# Side chains at a minibinder interface with 7,8-dihydroneopterin aldolase

The target is 7,8-dihydroneopterin aldolase from Actinomycetota.

Target sequence: MNRSDTITLTSVTAIGYHGVFEHEKRDGQPFITDVVLHLDVSAAAETDDLAKTADYGAVAETIVAMVTGEAFDLIETLSVRTAEKILADFALVDAVEVTIHKPKAPIQVPFGDVSITVFRTREQLQDAHGSR

Starting binder sequence: DEEFYEEILEYLREILRALYQIAQAAYRLYEVIKRNGGKPSPPEPKPNGNFNPDNPYDRMSEEEILLLNIQSALIQIGYYIRKIIKRIKEQ

Co-folded model of the target and the binder:
Amino acid sequence: MNRSDTITLTSVTAIGYHGVFEHEKRDGQPFITDVVLHLDVSAAAETDDLAKTADYGAVAETIVAMVTGEAFDLIETLSVRTAEKILADFALVDAVEVTIHKPKAPIQVPFGDVSITVFRTREQLQDAHGSR
Amino acid sequence: DEEFYEEILEYLREILRALYQIAQAAYRLYEVIKRNGGKPSPPEPKPNGNFNPDNPYDRMSEEEILLLNIQSALIQIGYYIRKIIKRIKEQ
């Protein structure tokens, strides 16, 4: 990133129902989300003005609403939709990196964790509508 | 305005769904506490995997997962209530 301040949220944890299996859709499981917001905080810092930055409390609530809300089959879908929602709702964010962990995934072999990381820019959000 | 009312109804339906999740999780939590005589459950096992004490996500007990479920649903209710309030003020 050439010139970017960041706001980082780590380990935002919520129960979600995402997954291809019926028991996942019925019982739910923890999803852990990390987010890095790319923006310029200079204007907010100049006047100490919350309106000139991204409210990270509101971002955290948006993450929880996405994770706990409509169930998707794939965490890739959840991750992309969460990144898109953050960009849509927080106009000052230029780009967002979203990582979603699914540590209780029903994988048949022993494992530690599984996660998806996506990166989206405001320009990518505008281009992505073409598949709808 | 039909679109306004449909948005409010959608948010209210999401709140109702979250309330049912809370009720289910609370009942399950009561059953778990009763089953265990108030003693903590062991951490939830992974599907086809061994418990790894170095993985913080493996340390969550059934009680902790149920409490997290309740907390997540409460946060979702607050989120939708704020969306309703905002939409009404913008009307």

All structures and outcomes here are computed predictions, not laboratory measurements.

## The binder's loop and second helix

How does Pro47Ala/Asn55Glu/Ile75Phe change predicted binding to the target?

It erodes predicted binding relative to the starting design. In the binder's loop, Pro47 rests on target Pro106 and Asn55 grazes target Gly112, while Ile75 in the second helix meets target Glu61 and Val64. The mutant cannot be placed reliably, and no single swap can be blamed.

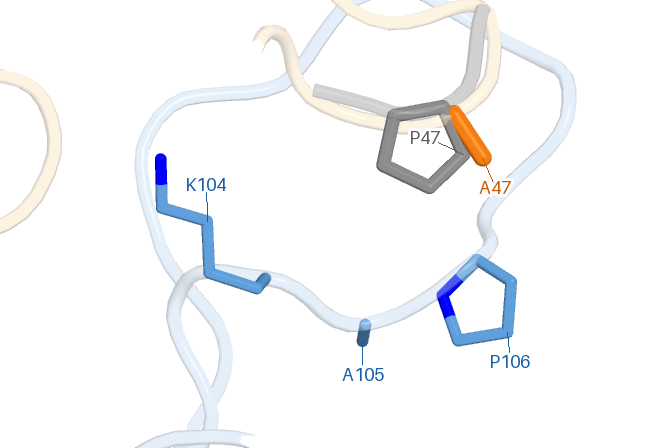
Pro47Ala beside target Lys104, Ala105 and Pro106, with the old side chain gray, the new one orange and target residues blue. These views use one predicted model apiece and draw its polar contacts as dashes; only those that persist from model to model count as bonds in the text.

What would you expect Arg82Tyr to do to binding, if anything?

The prediction is that it weakens it. Arg82, in the second helix, forms a salt bridge with target Glu61. Neutral tyrosine cannot replace that charge pairing, which may be why this mutant has no dependable binding mode.

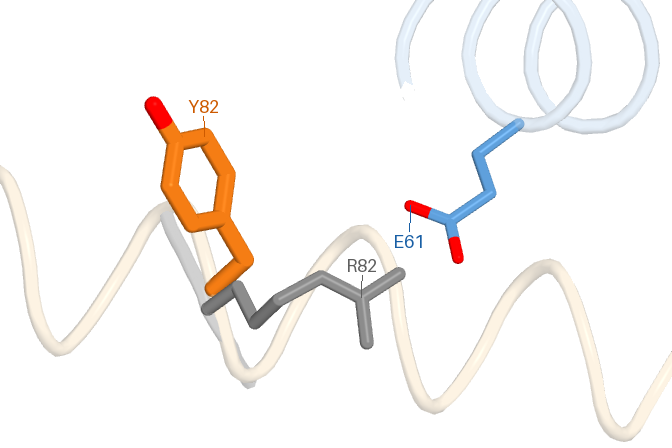
Arg82Tyr, laid onto the earlier design's pose, beside target Glu61.

Following Arg82His, how does the binder compare with the best design so far?

It is predicted to bind worse. Histidine is shorter than arginine and mostly uncharged, so it probably also loses the bridge to target Glu61, though its placement is too uncertain to tell.

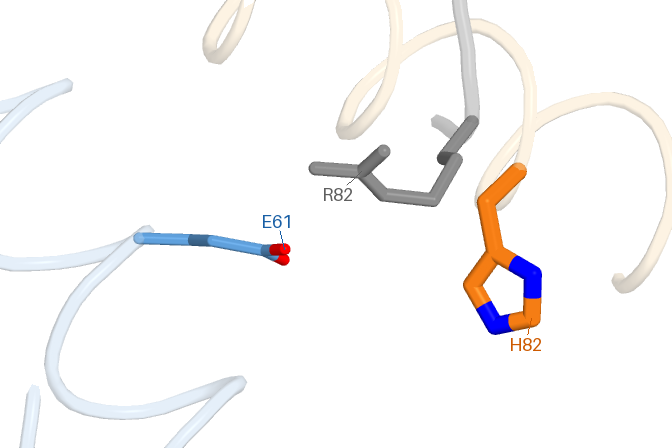
Arg82His beside target Glu61.

Does the binder bind the target better with Leu68Lys?

No, modelled binding is worse. Leu68, in the second helix, lies against target Thr13, Ala14 and Ile15. The mutant finds no convincing fit, plausibly because burying a charge against this largely nonpolar patch is costly.

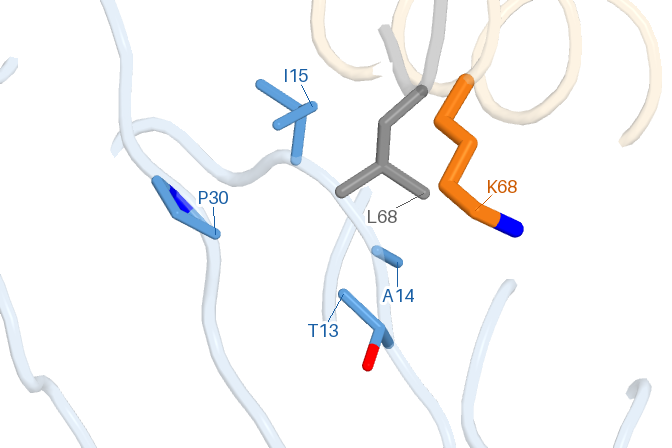
Leu68Lys with target Thr13, Ala14, Ile15 and Pro30.

Can Tyr57Phe be made without losing predicted binding?

Yes, binding is expected to hold steady. Loop residue Tyr57 touches target Ile32. Phenylalanine keeps that contact, adds target Thr13 and Pro30, and hydrogen-bonds through its backbone to target Lys104. The hydroxyl seems dispensable, but the starting design remains the best design so far.

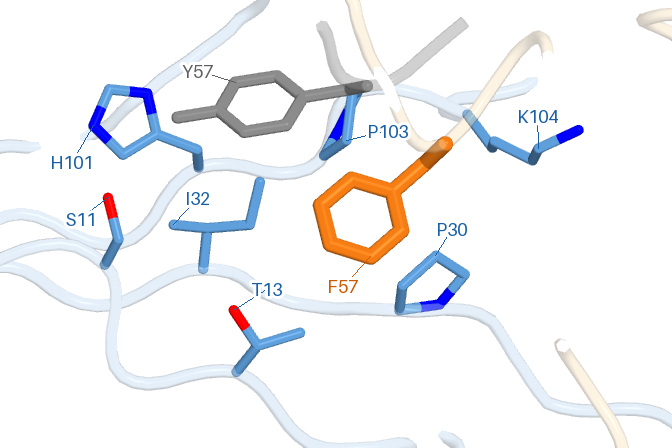
Tyr57Phe among target residues including Thr13, Pro30, Ile32 and Lys104.

## Around target Tyr17 and Thr68

Does Ala73Asn make this a weaker binder?

No, a stronger one by prediction, and the swap is kept. Ala73, in the second helix, has no steady partner, whereas asparagine reaches target Tyr17 with a hydrogen bond. Its amide likely suits the tyrosine hydroxyl. Elsewhere, binder Asp58 gains a salt bridge to target Lys104, and binder Ser72 settles against target Ile15 and Thr68.

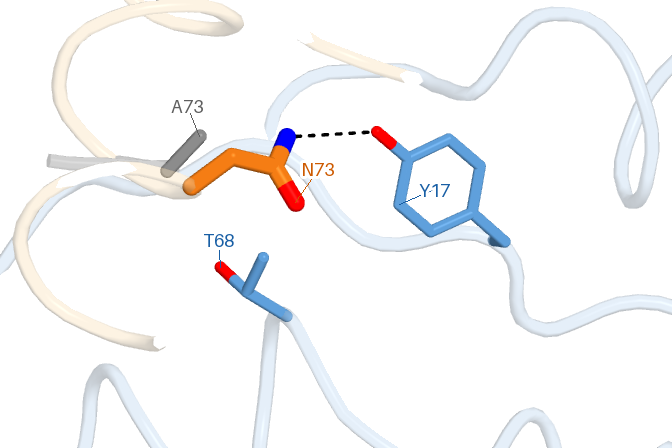
Ala73Asn with target Tyr17 and Thr68.

How does Glu14Asp/Asn69His/Ser72Gln change binding?

It erodes computed binding severely. Glu14, in the first helix, only brushes target Gly69 and Glu70. In the second helix, Asn69 touches target Ile15 and hydrogen-bonds to target Tyr17, while Ser72 nestles in and bonds to the backbone of target Ile15. Larger side chains may crowd this close fit, but the mutant has no reliable pose and the swaps are not separated.

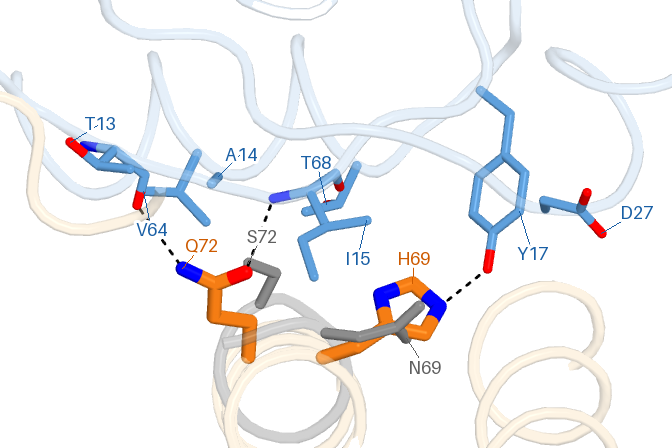
Ser72Gln and Asn69His among target residues including Ala14, Ile15, Tyr17 and Thr68.

What would you expect from Gln76Ala?

It strengthens predicted binding and is carried forward. Gln76, in the second helix, contacts target Ala65 and Thr68; alanine keeps only Thr68. Binder Ile75 and Tyr79 gain contacts with target Glu61 and Thr62, respectively, although binder Asp58 loses its salt bridge and Ser72 some packing. A smaller side chain may let the helices sit together more comfortably.

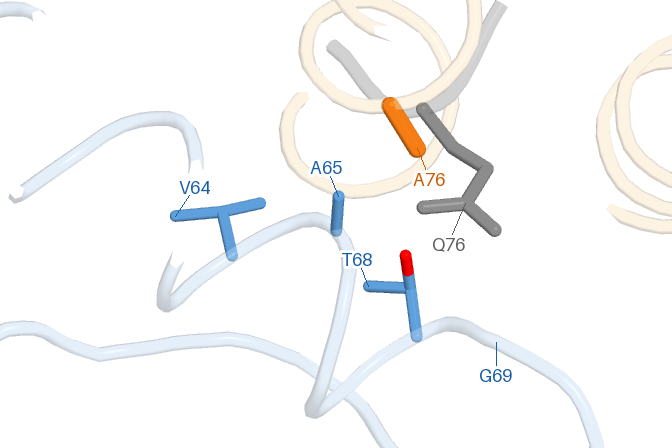
Gln76Ala with target Val64, Ala65, Thr68 and Gly69.

## The binder's loop and first helix

Following Asn48Leu, how does the binder compare with the best design so far?

It is predicted to bind comparably, and the swap is not kept. Loop residue Asn48 hydrogen-bonds to the backbone of target Ile107, while leucine finds no lasting partner. Either that bond matters little, or a new contact between binder Tyr57 and target Pro103 compensates.

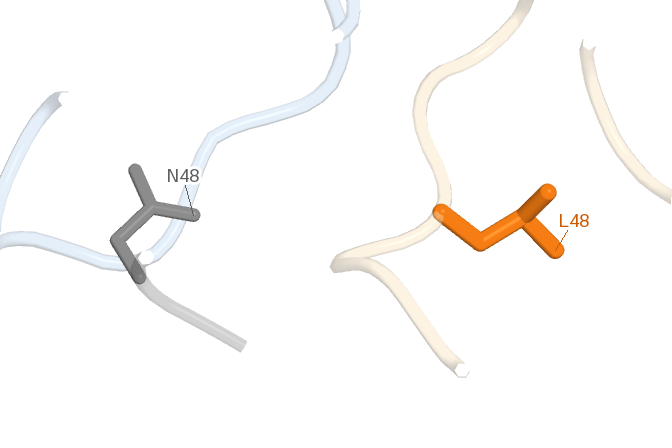
Asn48Leu, with the old binder laid onto the new pose and no target residue near enough to draw.

Does the binder bind better with Gln24Tyr?

Yes, modelled binding improves, and the swap stays. Gln24, in the first helix, makes no consistent contact. Tyrosine lies against target Arg26 and hydrogen-bonds to target Asp27, which also gains contacts from binder Arg28 and Asn69. A ring with a polar tip seems well suited to extending the interface here.

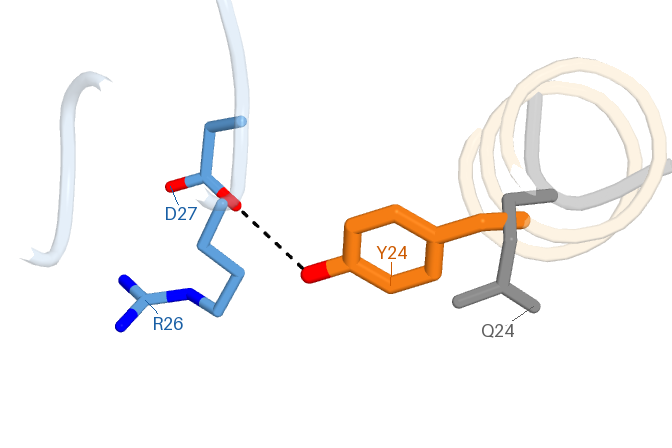
Gln24Tyr with target Arg26 and Asp27.

## Along the second helix

Can Gln21Ser/Asn73Val/Ile75Trp be made without losing binding?

No, predicted binding drops sharply. Binder Gln21 and Asn73 both hydrogen-bond to target Tyr17, and binder Ile75 rests on target Val64. Serine may be too short, valine's side chain cannot hydrogen-bond, and tryptophan may be too bulky. The mutant has no trustworthy placement, and each swap's share is unknown.

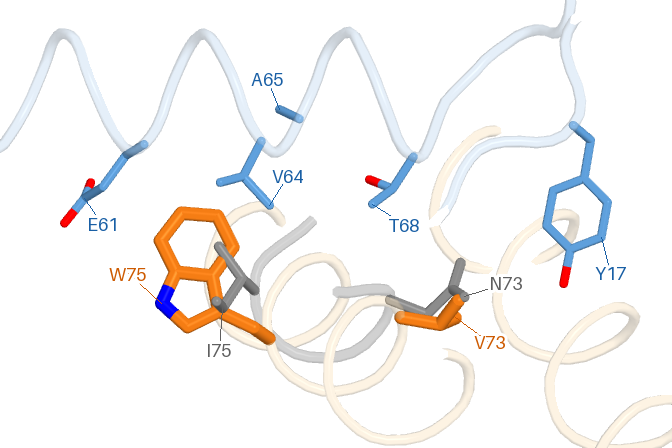
Ile75Trp and Asn73Val with target Tyr17, Glu61, Val64, Ala65 and Thr68.

Does Asn69His alone make this a weaker binder?

Yes, it is computed to be weaker. Histidine still touches target Ile15 but loses asparagine's hydrogen bonds to target Tyr17 and the backbone of target Asp27. Binder Tyr24 also slips off target Arg26. The ring apparently cannot reproduce the amide's geometry.

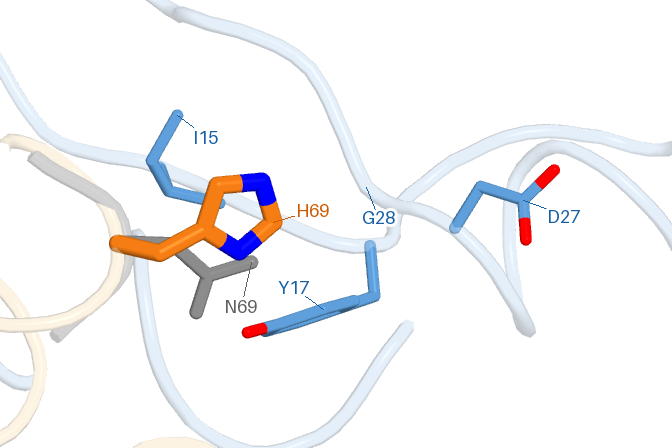
Asn69His with target Ile15, Tyr17, Asp27 and Gly28.

How does Lys83Arg change binding?

It leaves predicted binding about as is, so lysine stays. Both side chains form a salt bridge with target Asp89 while sitting near the like charge of target Lys85. Either positive residue seems to serve.

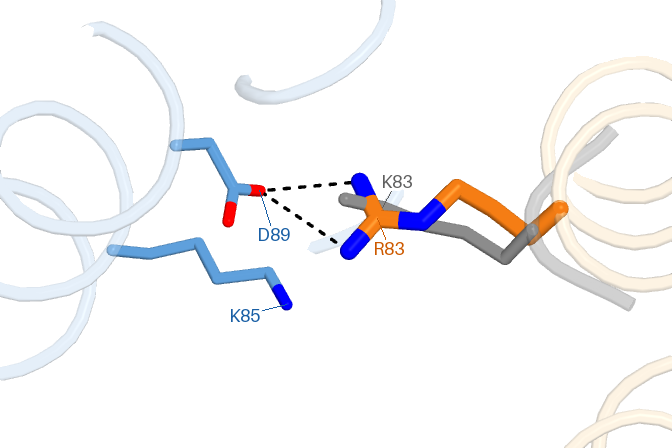
Lys83Arg with target Lys85 and Asp89.

What would you expect Asn73Asp to do to binding?

It is predicted to weaken it. Asparagine's hydrogen bond to target Tyr17 disappears, and aspartate only skims target Thr68. Binder Gln21 trades its bond with Tyr17 for one with the Thr68 backbone, and binder Tyr24 loses its bond to target Asp27. Since the size hardly changes, the added charge or missing hydrogen-bond donor is the likely cause.

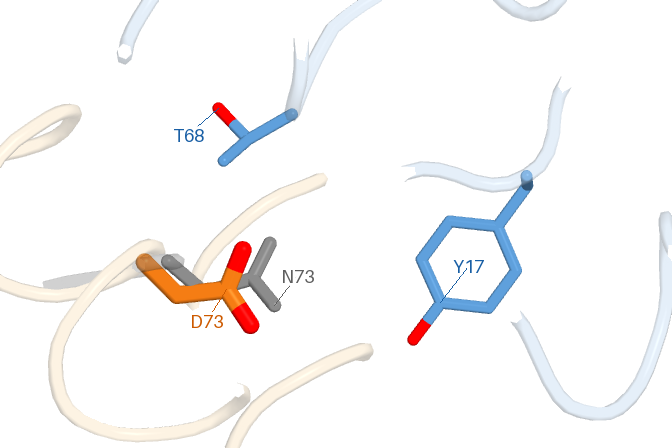
Asn73Asp with target Tyr17 and Thr68.

## Across both helices and the loop

Following Glu14Lys/Asn50Ser/Arg82Tyr, how does the binder compare with the best design so far?

It is predicted to bind better, and all three swaps are kept. Lys14 loses glutamate's faint contact with target Gly69 and Glu70, Ser50 touches target Pro110 as asparagine does, and Tyr82 gives up the salt bridge to target Glu61. Elsewhere, binder Arg17 gains a hydrogen bond to the backbone of target Thr68, and binder Lys46 engages target Pro103 and Phe111.

The swapped residues' own contacts do not explain the gain. Arg82Tyr alone fares worse in the starting design, so its effect appears to depend on the surrounding sequence.

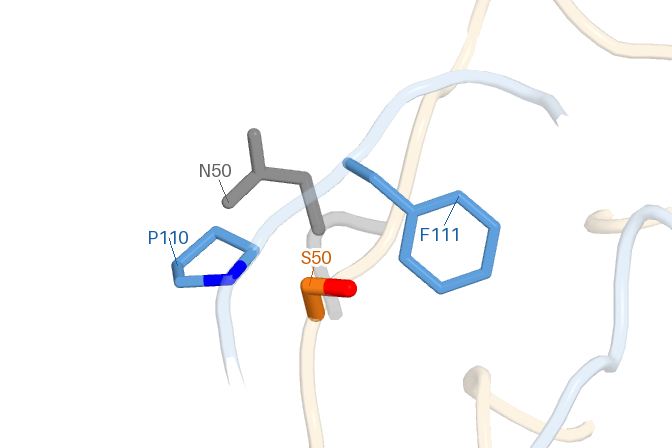
Asn50Ser with target Pro110 and Phe111.

Does the binder bind better with Leu68Trp?

No, computed binding is worse. Leucine now touches target Ile15, and tryptophan touches target Thr13 as well, so lost contacts do not explain the result. The large ring may simply fit this strand less comfortably.

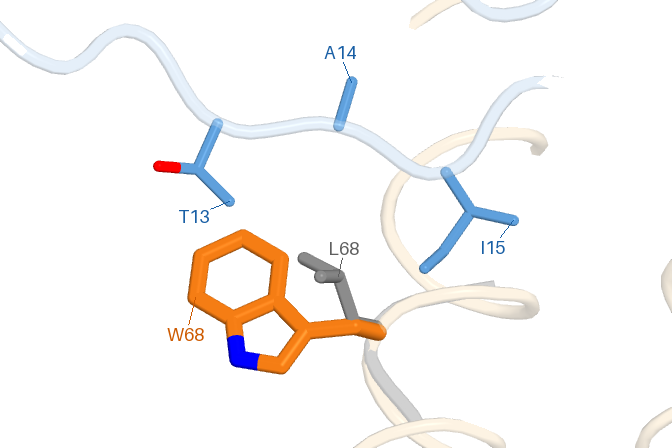
Leu68Trp with target Thr13, Ala14 and Ile15.

Can Arg17Ala be made without losing binding?

Yes, binding is expected to hold steady, though the swap is not kept. Arg17, in the first helix, hydrogen-bonds to the backbone of target Thr68 and Gly69, while alanine has no stable contact. Those bonds may barely repay the cost of immobilizing a long, well-hydrated side chain.

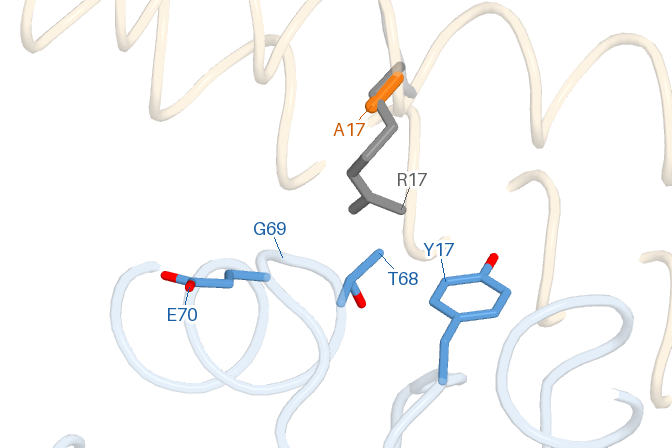
Arg17Ala with target Tyr17, Thr68, Gly69 and Glu70.

## The whole interface

The best design overall carries Glu14Lys/Gln24Tyr/Asn50Ser/Ala73Asn/Gln76Ala/Arg82Tyr. It is predicted to bind far better than the start, with a confidently modelled interface.

Its sequence: DEEFYEEILEYLRKILRALYQIAYAAYRLYEVIKRNGGKPSPPEPKPNGSFNPDNPYDRMSEEEILLLNIQSNLIAIGYYIYKIIKRIKEQ

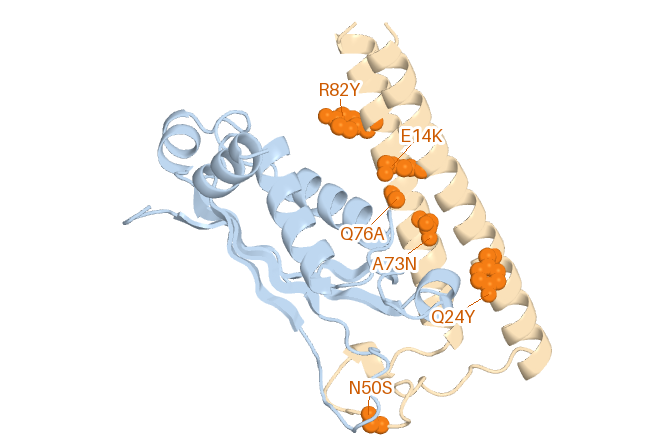
The final complex, with the target pale blue, the binder pale orange and side chains that differ from the start as orange spheres.

The predictions favor neutral amides around target Tyr17, supplied by binder Gln21, Asn69 and Asn73, and a tyrosine at binder position 24 to meet target Arg26 and Asp27. They also favor a closely fitting second helix: Leu68 and small Ser72 against target Ile15, Ile75 against target Val64, and small Ala76 against target Thr68. Binder Tyr79 adds packing along that target helix, while binder residues 44 to 50 follow the target loop from Pro103 to Gly112.

Binder positions 17, 48, 57 and 83 tolerate the swaps tried, and position 82 appears to depend on context. The predictions disfavor lysine or tryptophan at 68, histidine at 69 and aspartate at 73. Larger residues at 72 and 75 are also suspect, although they appear only alongside other swaps.